Side-chain replacements in a nanobody against an extradiol dioxygenase

The target is an extradiol dioxygenase from Gammaproteobacteria, possibly just one domain of it: MAICRVDTVSIPVSDQNQALQFYRDVLGFELIRDHAESQQTRWVQLVPKGAETTISLVKPFAGMEAGGIQGLVVQTYDIQSTHQELTGRGVALSEIITMMEGRFATFNDPDGNGWVLIESTGSMLA

The starting nanobody, numbered sequentially rather than by an antibody scheme, is: DVQLVESGGGLVQPGGSLRLSCAASESISGITLLAWYRQGPGEQRELVAVIASGDITFYADSVKGRFTISRDNAKNMVYLLMSNLRPEDTAVYYCNRDSGSPWGQGTQVTVSS

Co-folded model of the target and the binder:
Amino acid sequence: MAICRVDTVSIPVSDQNQALQFYRDVLGFELIRDHAESQQTRWVQLVPKGAETTISLVKPFAGMEAGGIQGLVVQTYDIQSTHQELTGRGVALSEIITMMEGRFATFNDPDGNGWVLIESTGSMLA
Amino acid sequence: DVQLVESGGGLVQPGGSLRLSCAASESISGITLLAWYRQGPGEQRELVAVIASGDITFYADSVKGRFTISRDNAKNMVYLLMSNLRPEDTAVYYCNRDSGSPWGQGTQVTVSS
């Protein structure tokens, strides 16, 4: 059909340099674009390694606040290892929660944008 | 440190309903995970319901379809609406957050047999 994928999700941040350090250096996302379109517009775009859907770290648009997005979801194949790794890098993750639907943990970025880290079991079991 | 105080427990008949409340001492808008636990007589504390970022909710199998967790950031409150209560739901109920804050005193729910 006409729409083939989500290309990017805009994440409102107060400081693009601070956010870049978090997403690239702490979370391990790959930086794919960082350039100034003008003196007032800078494009900062990252992606989890090997994935297609990206995030864009943006200064808030009209009607947005830095840190104002909740319910962002990312997957890992091994939540225990990922939790240990990110905690060791200074991310304030929740404890790993085990429910019937699977395992997950939560964290905020530096501006308060909220993420849920879920464990995917399908690809490892197949 | 956010203090979480549970209330709303009581004695109910099987099939009855209760709404538990958890009052926070500070804003909860930045808390990514809030949860209700319960501990029955002689049992270990067990997770009952979770409300995560974006109000994504998860439930223990034993309460799914009967219990609803919610939050009201403006009032700094977390709720657990319990419906169709059963004797096995008898427990002290606790709320807690993503950092593993100290446990409060909890609130007793007793479902008469």

Every structure and binding outcome here comes from prediction, and none has been measured.

Trial 1. The starting design is the first template, and the replacements are A52L and S99T. Ala52 in CDR2 only grazes the target's Phe104, Thr106 and Val116, and Ser99 in CDR3 has no consistent partner. When modeled, the pair appears to impair binding severely. The variant finds no reliable placement on the target, so there are no contacts to explain the loss or assign it to either change.

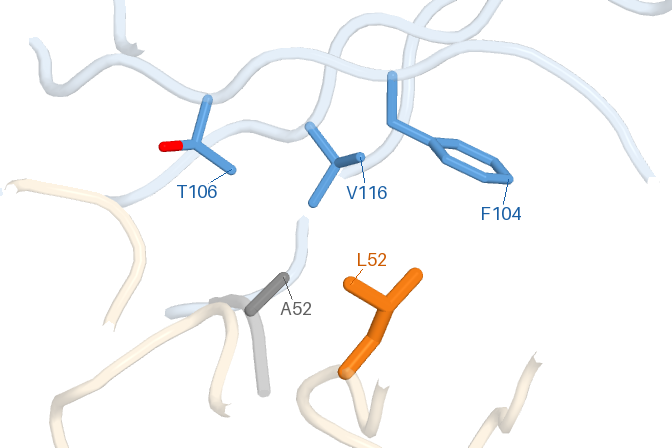
A52L near the target's Phe104, Thr106 and Val116, with the old side chain gray, the new one orange and target residues blue. Throughout, dashed lines are the polar contacts of just the one model drawn; the discussion ignores those that don't recur across predictions.

Trial 2. L33G removes a CDR1 side chain lying against the target's Ile97, Phe104 and Thr106, while F58Y adds a hydroxyl to a CDR2 ring resting on the target's Met99 and Phe104. This variant is predicted to bind far worse, and its position is uncertain. Losing a greasy side chain or putting a polar group by a greasy patch could each be responsible. Neither replacement is kept.

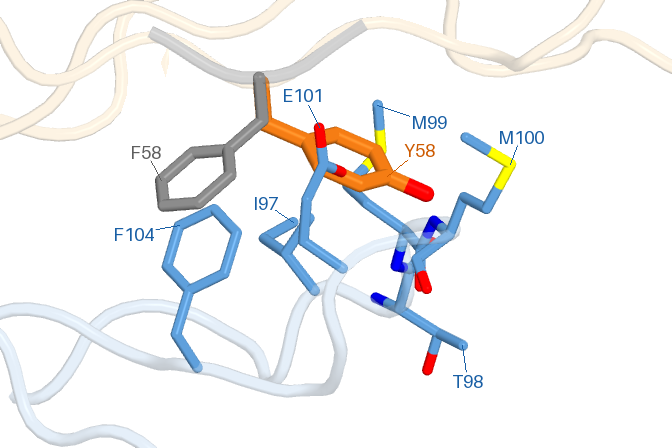
F58Y laid onto the template's pose, near the target's Ile97, Met99, Glu101 and Phe104.

Trial 3. S53A takes the hydroxyl off CDR2's Ser53, a residue that hydrogen bonds to the target's Gln70 and to the backbone of Gly71 and Gly114, and also sits against Gly114. With this one change, the predicted interaction is badly undermined, and no dependable complex emerges. Alanine is nearly the same size as serine, so the missing hydrogen bonds are the likely cause. The template stays.

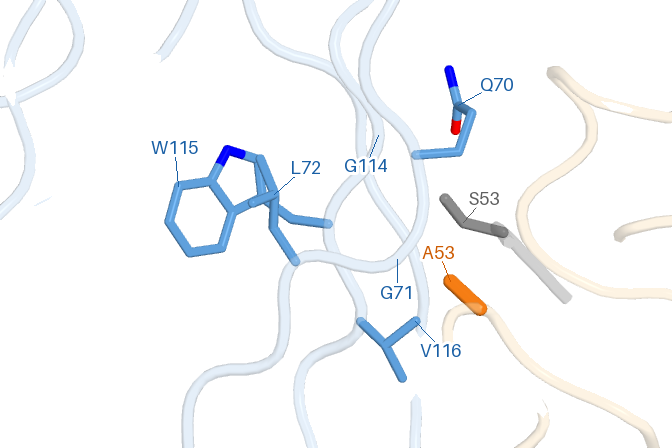
S53A beside the target's Gln70, Gly71 and Gly114.

Trial 4. T32G is combined with A52L. Thr32 in CDR1 hydrogen bonds to the target's Thr106, and Ala52 just reaches the target's Phe104, Thr106 and Val116. In the model, the combination appears to enhance binding, and it becomes the template. Leu52 now nestles against Phe104 and Val116, Gly32 only brushes Thr106, and the binder's Ser53 no longer presses on Gly114. Better cover of hydrophobic strand residues plausibly outweighs the lost hydrogen bond. Since A52L was also in the first trial, removing Thr32 may be what lets the leucine fit, though the credit belongs to the pair.

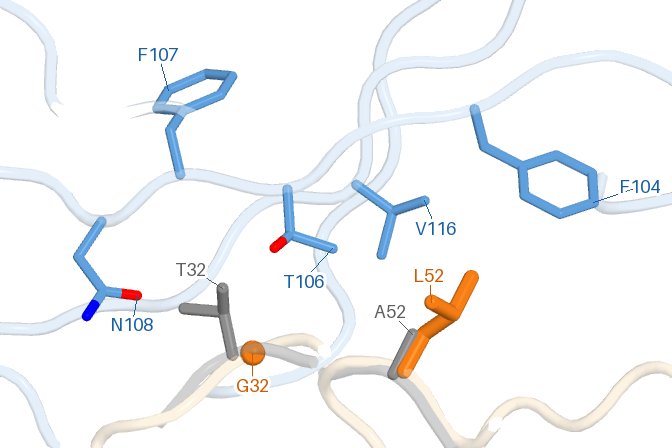
A52L and T32G with the target's Phe104, Thr106, Asn108 and Val116.

Trial 5. S53R and Y59L both fall in CDR2. Ser53 holds the target's Gln70 and Gly71 backbone through hydrogen bonds, whereas Tyr59 makes only glancing contact with the target's Met99. The modeled interface binds much worse, with no convincing arrangement of the two proteins. Arginine is probably too long to reproduce serine's close bonds, although Y59L may contribute too. Both are dropped.

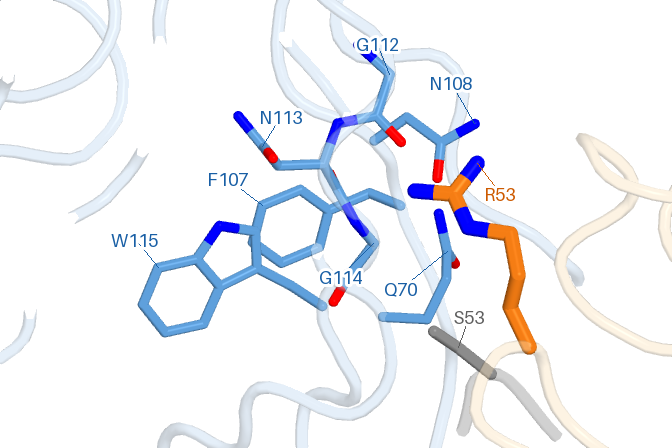
S53R laid onto the template's pose, near the target's Gln70, Asn108, Gly112 and Gly114.

Trial 6. The replacements are G32N and S101G. Gly32 has faint contact with the target's Thr106, and Ser101 in CDR3 has no lasting contact at all. Together they heavily undermine the computed interaction, and the nanobody does not settle into a trustworthy position. A side chain at 32 might crowd the region around the binder's Leu52, or the extra glycine might loosen CDR3. The template is unchanged.

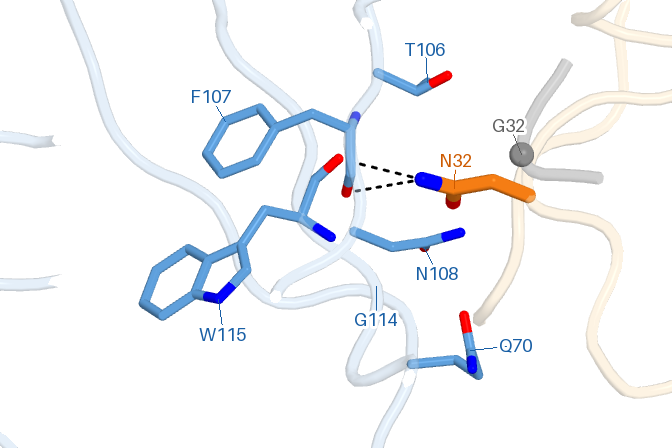
G32N near the target's Gln70, Thr106, Asn108 and Gly114.

Trial 7. G30K adds a long, positively charged side chain in CDR1, where Gly30 uses its backbone to hydrogen bond with the target's Asn108. The lysine appears to enhance predicted binding and joins the template. The Asn108 bond survives, while Lys30 adds hydrogen bonds to the backbone of the target's Gly67 and Asp111 and lies along Gly112. A flexible chain ending in an amine is well suited to reaching exposed carbonyls in loops, which probably explains the gain.

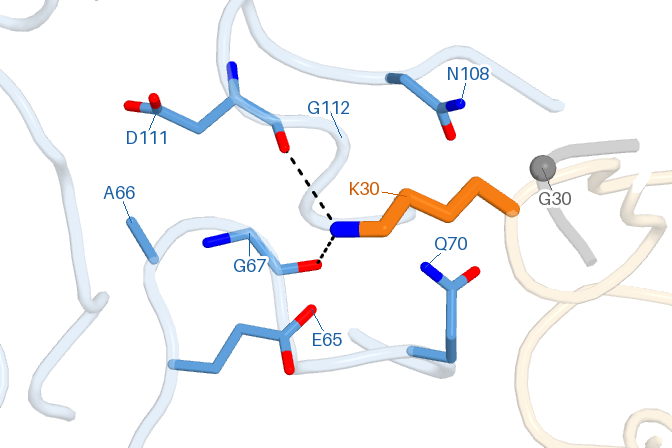
G30K among the target's Gly67, Asn108, Asp111 and Gly112.

Trial 8. K30Y comes with L33H. Lys30 bonds to the target's Gly67, Asp111 and Asn108 and rests on Gly112, and in this template Leu33 leans on the target's Ser94 and Ile97. The variant is expected to bind far worse and is set aside. Tyr30 keeps the Asn108 and Gly112 contacts but loses the bonds to the loops. His33 stays on Ile97 and hydrogen bonds to Thr106. The binder's Ser53 now sits against Gln70, giving up its bonds to the Gly71 and Gly114 backbone. The new histidine bond seems a poor trade for those lost anchors.

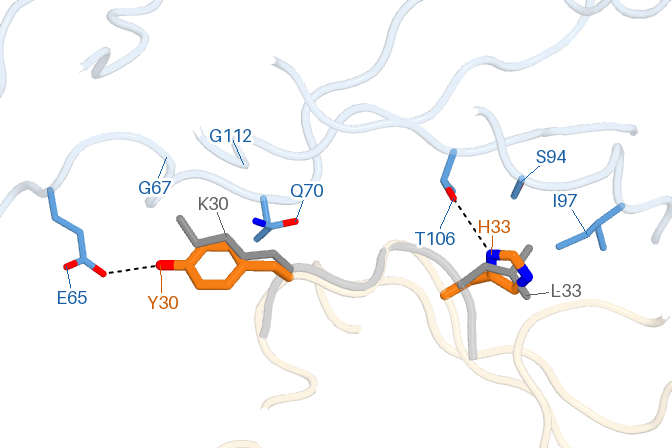
K30Y and L33H with the target's Gly67, Ser94, Ile97, Thr106 and Gly112.

Trial 9. L33E and I56R introduce charges at two hydrophobic positions. Leu33 contacts the target's Ser94 and Ile97, and Ile56 in CDR2 skims the target's Val73 and Val116. In the prediction they sharply undermine the interaction, leaving no credible binding mode. Either charge could be costly next to nonpolar surface, and Glu33 might also be repelled by the target's Glu95. Neither goes forward.

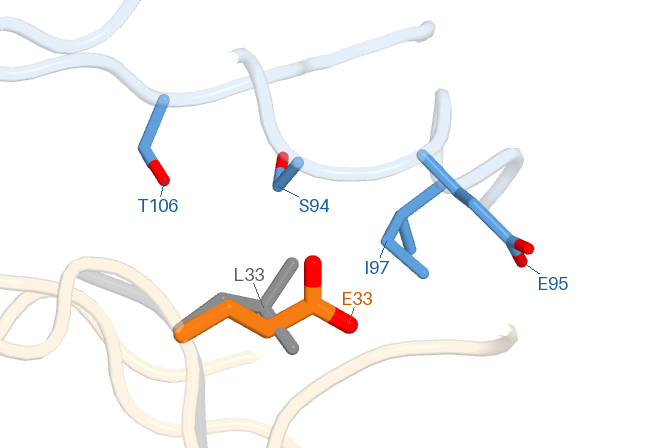
L33E laid onto the template's pose, near the target's Ser94, Glu95, Ile97 and Thr106.

Trial 10. S53I puts a branched hydrocarbon where Ser53 hydrogen bonds with the target's Gln70, Gly71 and Gly114. Modeled alone, it appears to impair binding greatly, and the complex is left unresolved. Isoleucine has no side-chain donor and is bulky close to the main chain, both likely handicaps against exposed target backbone. The template keeps its serine.

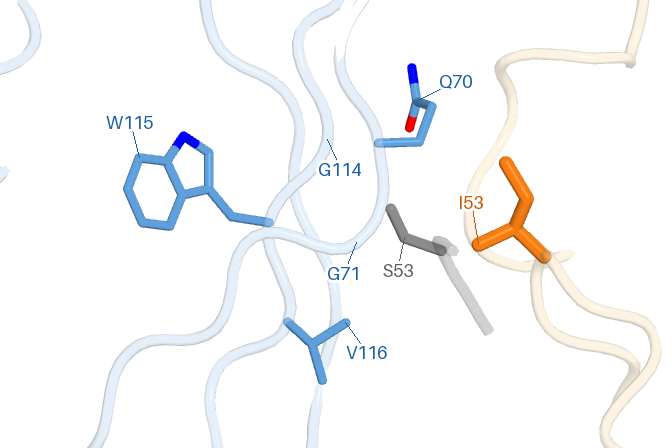
S53I beside the target's Gln70, Gly71, Gly114 and Val116.

Trial 11. S53M places a flexible, unbranched side chain at the same site, again in place of the serine bonded to the target's Gln70, Gly71 and Gly114. For this variant the predicted interface is far weaker, so it is not retained. Met53 lies against Gly71 and Val116 without any of those hydrogen bonds. The binder's Leu33 picks up the target's Phe104 and Thr106 and its framework Leu47 picks up Ile97, while its Asp98 leaves Glu95. Extra nonpolar contact apparently cannot stand in for the serine's polar bonds.

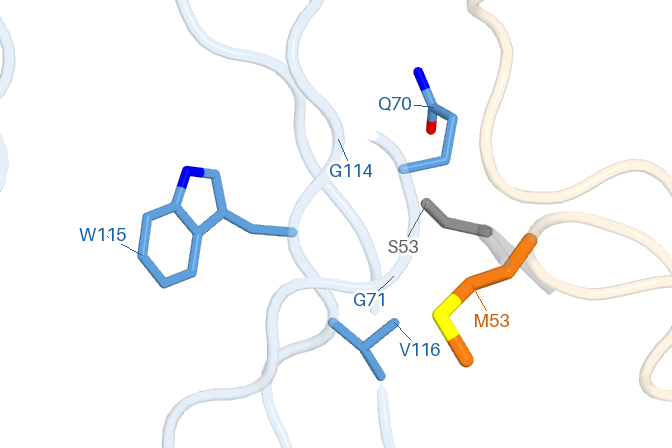
S53M with the target's Gln70, Gly71, Gly114 and Val116.

Trial 12. G54Q and S99H enlarge two lightly engaged residues. Gly54 in CDR2 is at the edge of contact with the target's Gln70 and Gly71, as Ser99 is with the target's Glu95. The pair strongly undermines the modeled interaction and is discarded. Gln54 meets Gly71, and His99 rests on the target's Ala92 and Leu93, hydrogen bonding to the Ala92 backbone. The binder's Leu33 and Ser53 gain contact with Thr106 and Gln70 respectively. However, Ser53 loses its bonds to the Gly71 and Gly114 backbone, and the binder's Lys30 lifts off Gly112. The new contacts seem to come at the expense of more valuable ones.

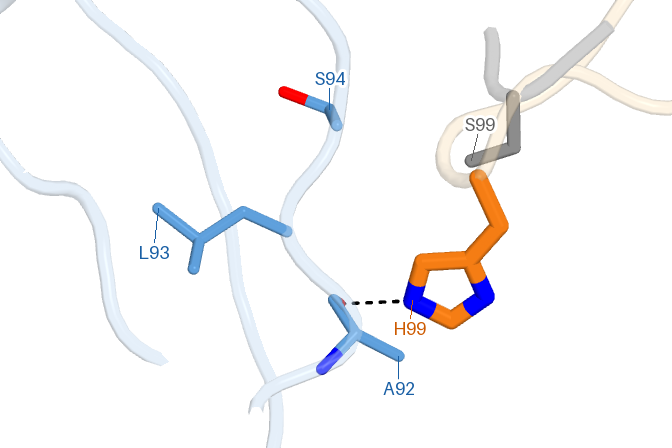
S99H next to the target's Ala92, Leu93 and Ser94.

Trial 13. G54S alone adds a small side chain where Gly54 grazes the target's Gln70 and Gly71. It appears to impair binding in the model, plainly though less than the last pair, and Gly54 stays. Ser54 makes the same faint contacts, but its neighbors shift: Ser53 rests on Gln70 and loses the Gly71 and Gly114 backbone bonds, and Leu52 leaves the target's Phe104. New framework contacts, a hydrogen bond from Tyr37 to the target's Glu95 and Leu47 against Ile97, do not compensate. Glycine may permit the loop shape that positions Ser53.

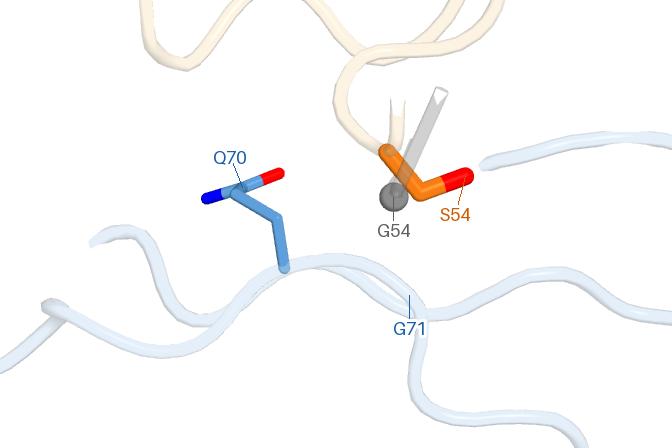
G54S near the target's Gln70 and Gly71.

Trial 14. F58L is paired with S99T. Phe58 lies across the target's Met99, Glu101 and Phe104, and Ser99 scarcely reaches the target's Glu95. This variant is predicted to bind better and becomes the template. Leu58 keeps the same partners, so an aromatic ring seems unnecessary there. Thr99 sits against Glu95 and hydrogen bonds to it through both backbone and side chain. That new grip is a plausible source of the gain, although neither replacement is tested alone.

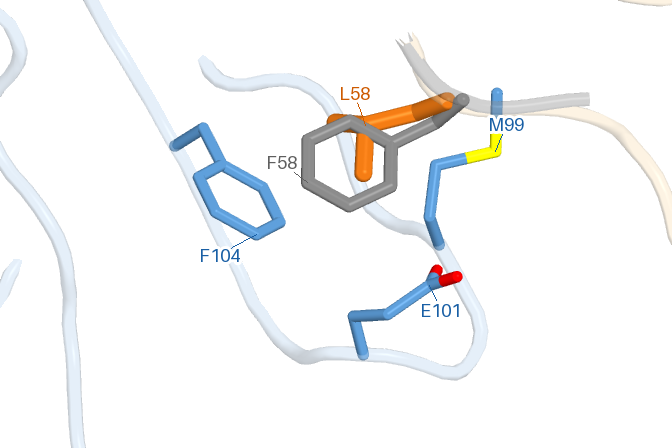
F58L against the target's Met99, Glu101 and Phe104.

Trial 15. The replacements are L33I and G54Y. Leu33 rests on the target's Ser94 and Ile97, and Gly54 lightly contacts the target's Gln70 and Gly71. With these changes the computed interaction is severely undermined, and no reliable complex forms. Since even serine is unfavorable at 54, the large tyrosine is the likelier culprit, but isoleucine's different branching could also matter. The template stands.

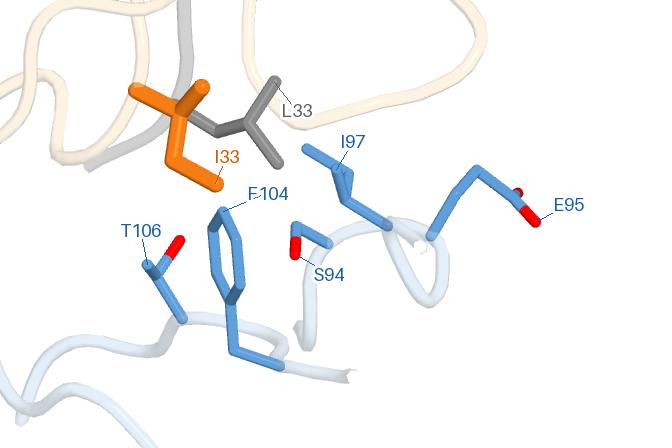
L33I near the target's Ser94, Ile97, Phe104 and Thr106.

Trial 16. L52N and S53W alter adjacent CDR2 residues. Leu52 covers the target's Phe104, Thr106 and Val116, and Ser53 bonds to the target's Gln70, Gly71 and Gly114. When modeled, they appear to impair binding drastically, with no clear docking position. Asparagine is probably too polar for the hydrophobic patch and tryptophan too large for the serine's niche. Neither is carried forward.

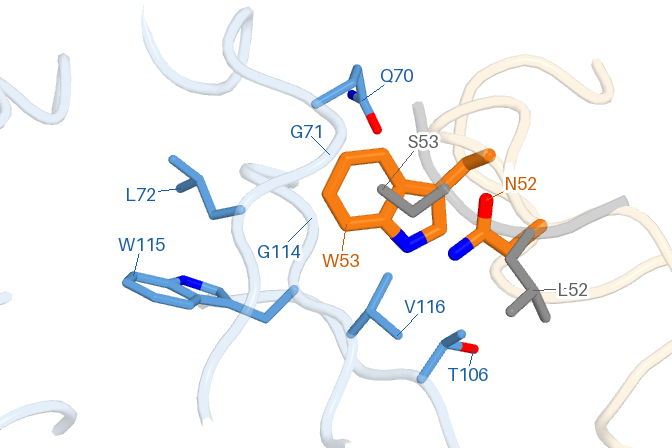
S53W and L52N with the target's Gln70, Gly71, Thr106, Gly114 and Val116.

Trial 17. L52A restores the original alanine in place of the leucine that sits on the target's Phe104, Thr106 and Val116. The reverted interface is predicted to bind far worse, so Leu52 remains. Ala52 only brushes Phe104 and Thr106. The binder's Val50 gains contact with Phe104, its Leu33 moves from Ser94 to Thr106, its Asp98 moves from Glu95 to Ser94, and its Lys30 loses the Gly67 bond. This single change shows that the leucine matters in this template, probably by filling the patch and holding the surrounding contacts in register.

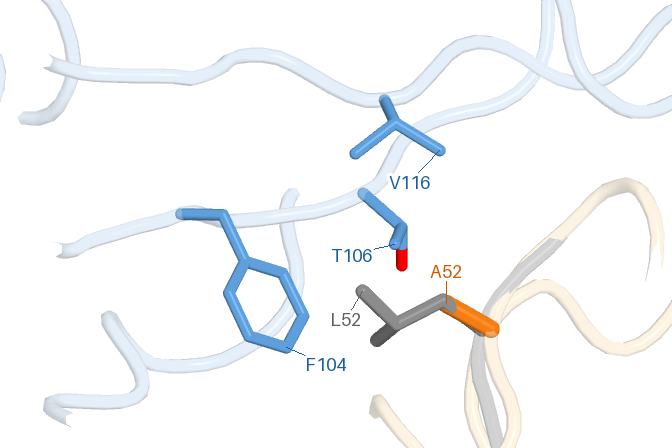
L52A facing the target's Phe104, Thr106 and Val116.

The best design overall is the template from trial 14, carrying G30K, T32G, A52L, F58L and S99T. It has a confidently modeled interface and is predicted to bind far better than the start. Its sequence is: DVQLVESGGGLVQPGGSLRLSCAASESISKIGLLAWYRQGPGEQRELVAVILSGDITLYADSVKGRFTISRDNAKNMVYLLMSNLRPEDTAVYYCNRDTGSPWGQGTQVTVSS

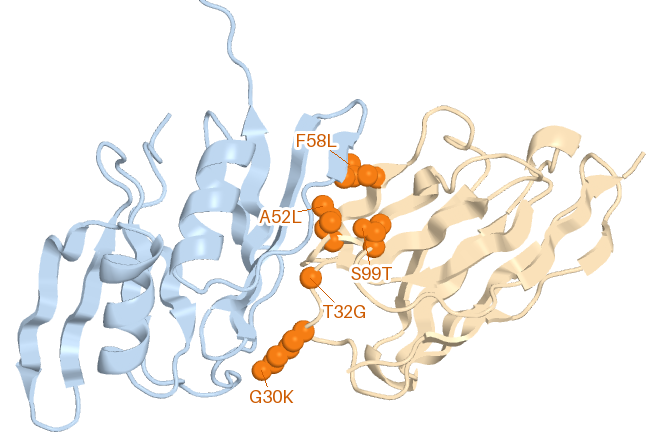
The final complex, with the target pale blue, the binder pale orange and side chains that differ from the start shown as orange spheres.

The predictions favor a binder that covers the target's hydrophobic strand surface with aliphatic side chains. Leu52 takes Phe104, Thr106 and Val116, Leu58 takes Met99, Glu101 and Phe104, Leu33 takes Ser94 and Ile97, and framework Leu47 takes Ile97 and Met99. Leu52 is favored only in designs that also have Gly32. Every variant that changes Leu33 fares badly, but each carries a second replacement, so that preference is less certain.

Around this patch, the models favor well-placed polar groups. Position 53 needs a small hydrogen-bonding side chain, serine, for the target's Gln70 and the backbone of Gly71 and Gly114, with glycine next to it at 54. Lysine at 30 reaches the target's Gly67 backbone and lies on Gly112 while its main chain holds Asn108. Thr99 grips the target's Glu95, although the binder's Asp98 brings a like charge close to it. In the framework, Lys64 forms a salt bridge with the target's Glu101, and Asp61 rests on Met100.

The predictions argue against nonpolar or bulky residues at 53, added side chains at 54, shrinking Leu52 in the finished design and, more tentatively, charges facing the hydrophobic patch. Above all, they disfavor gaining new contacts at the cost of Ser53's hydrogen bonds to the target backbone.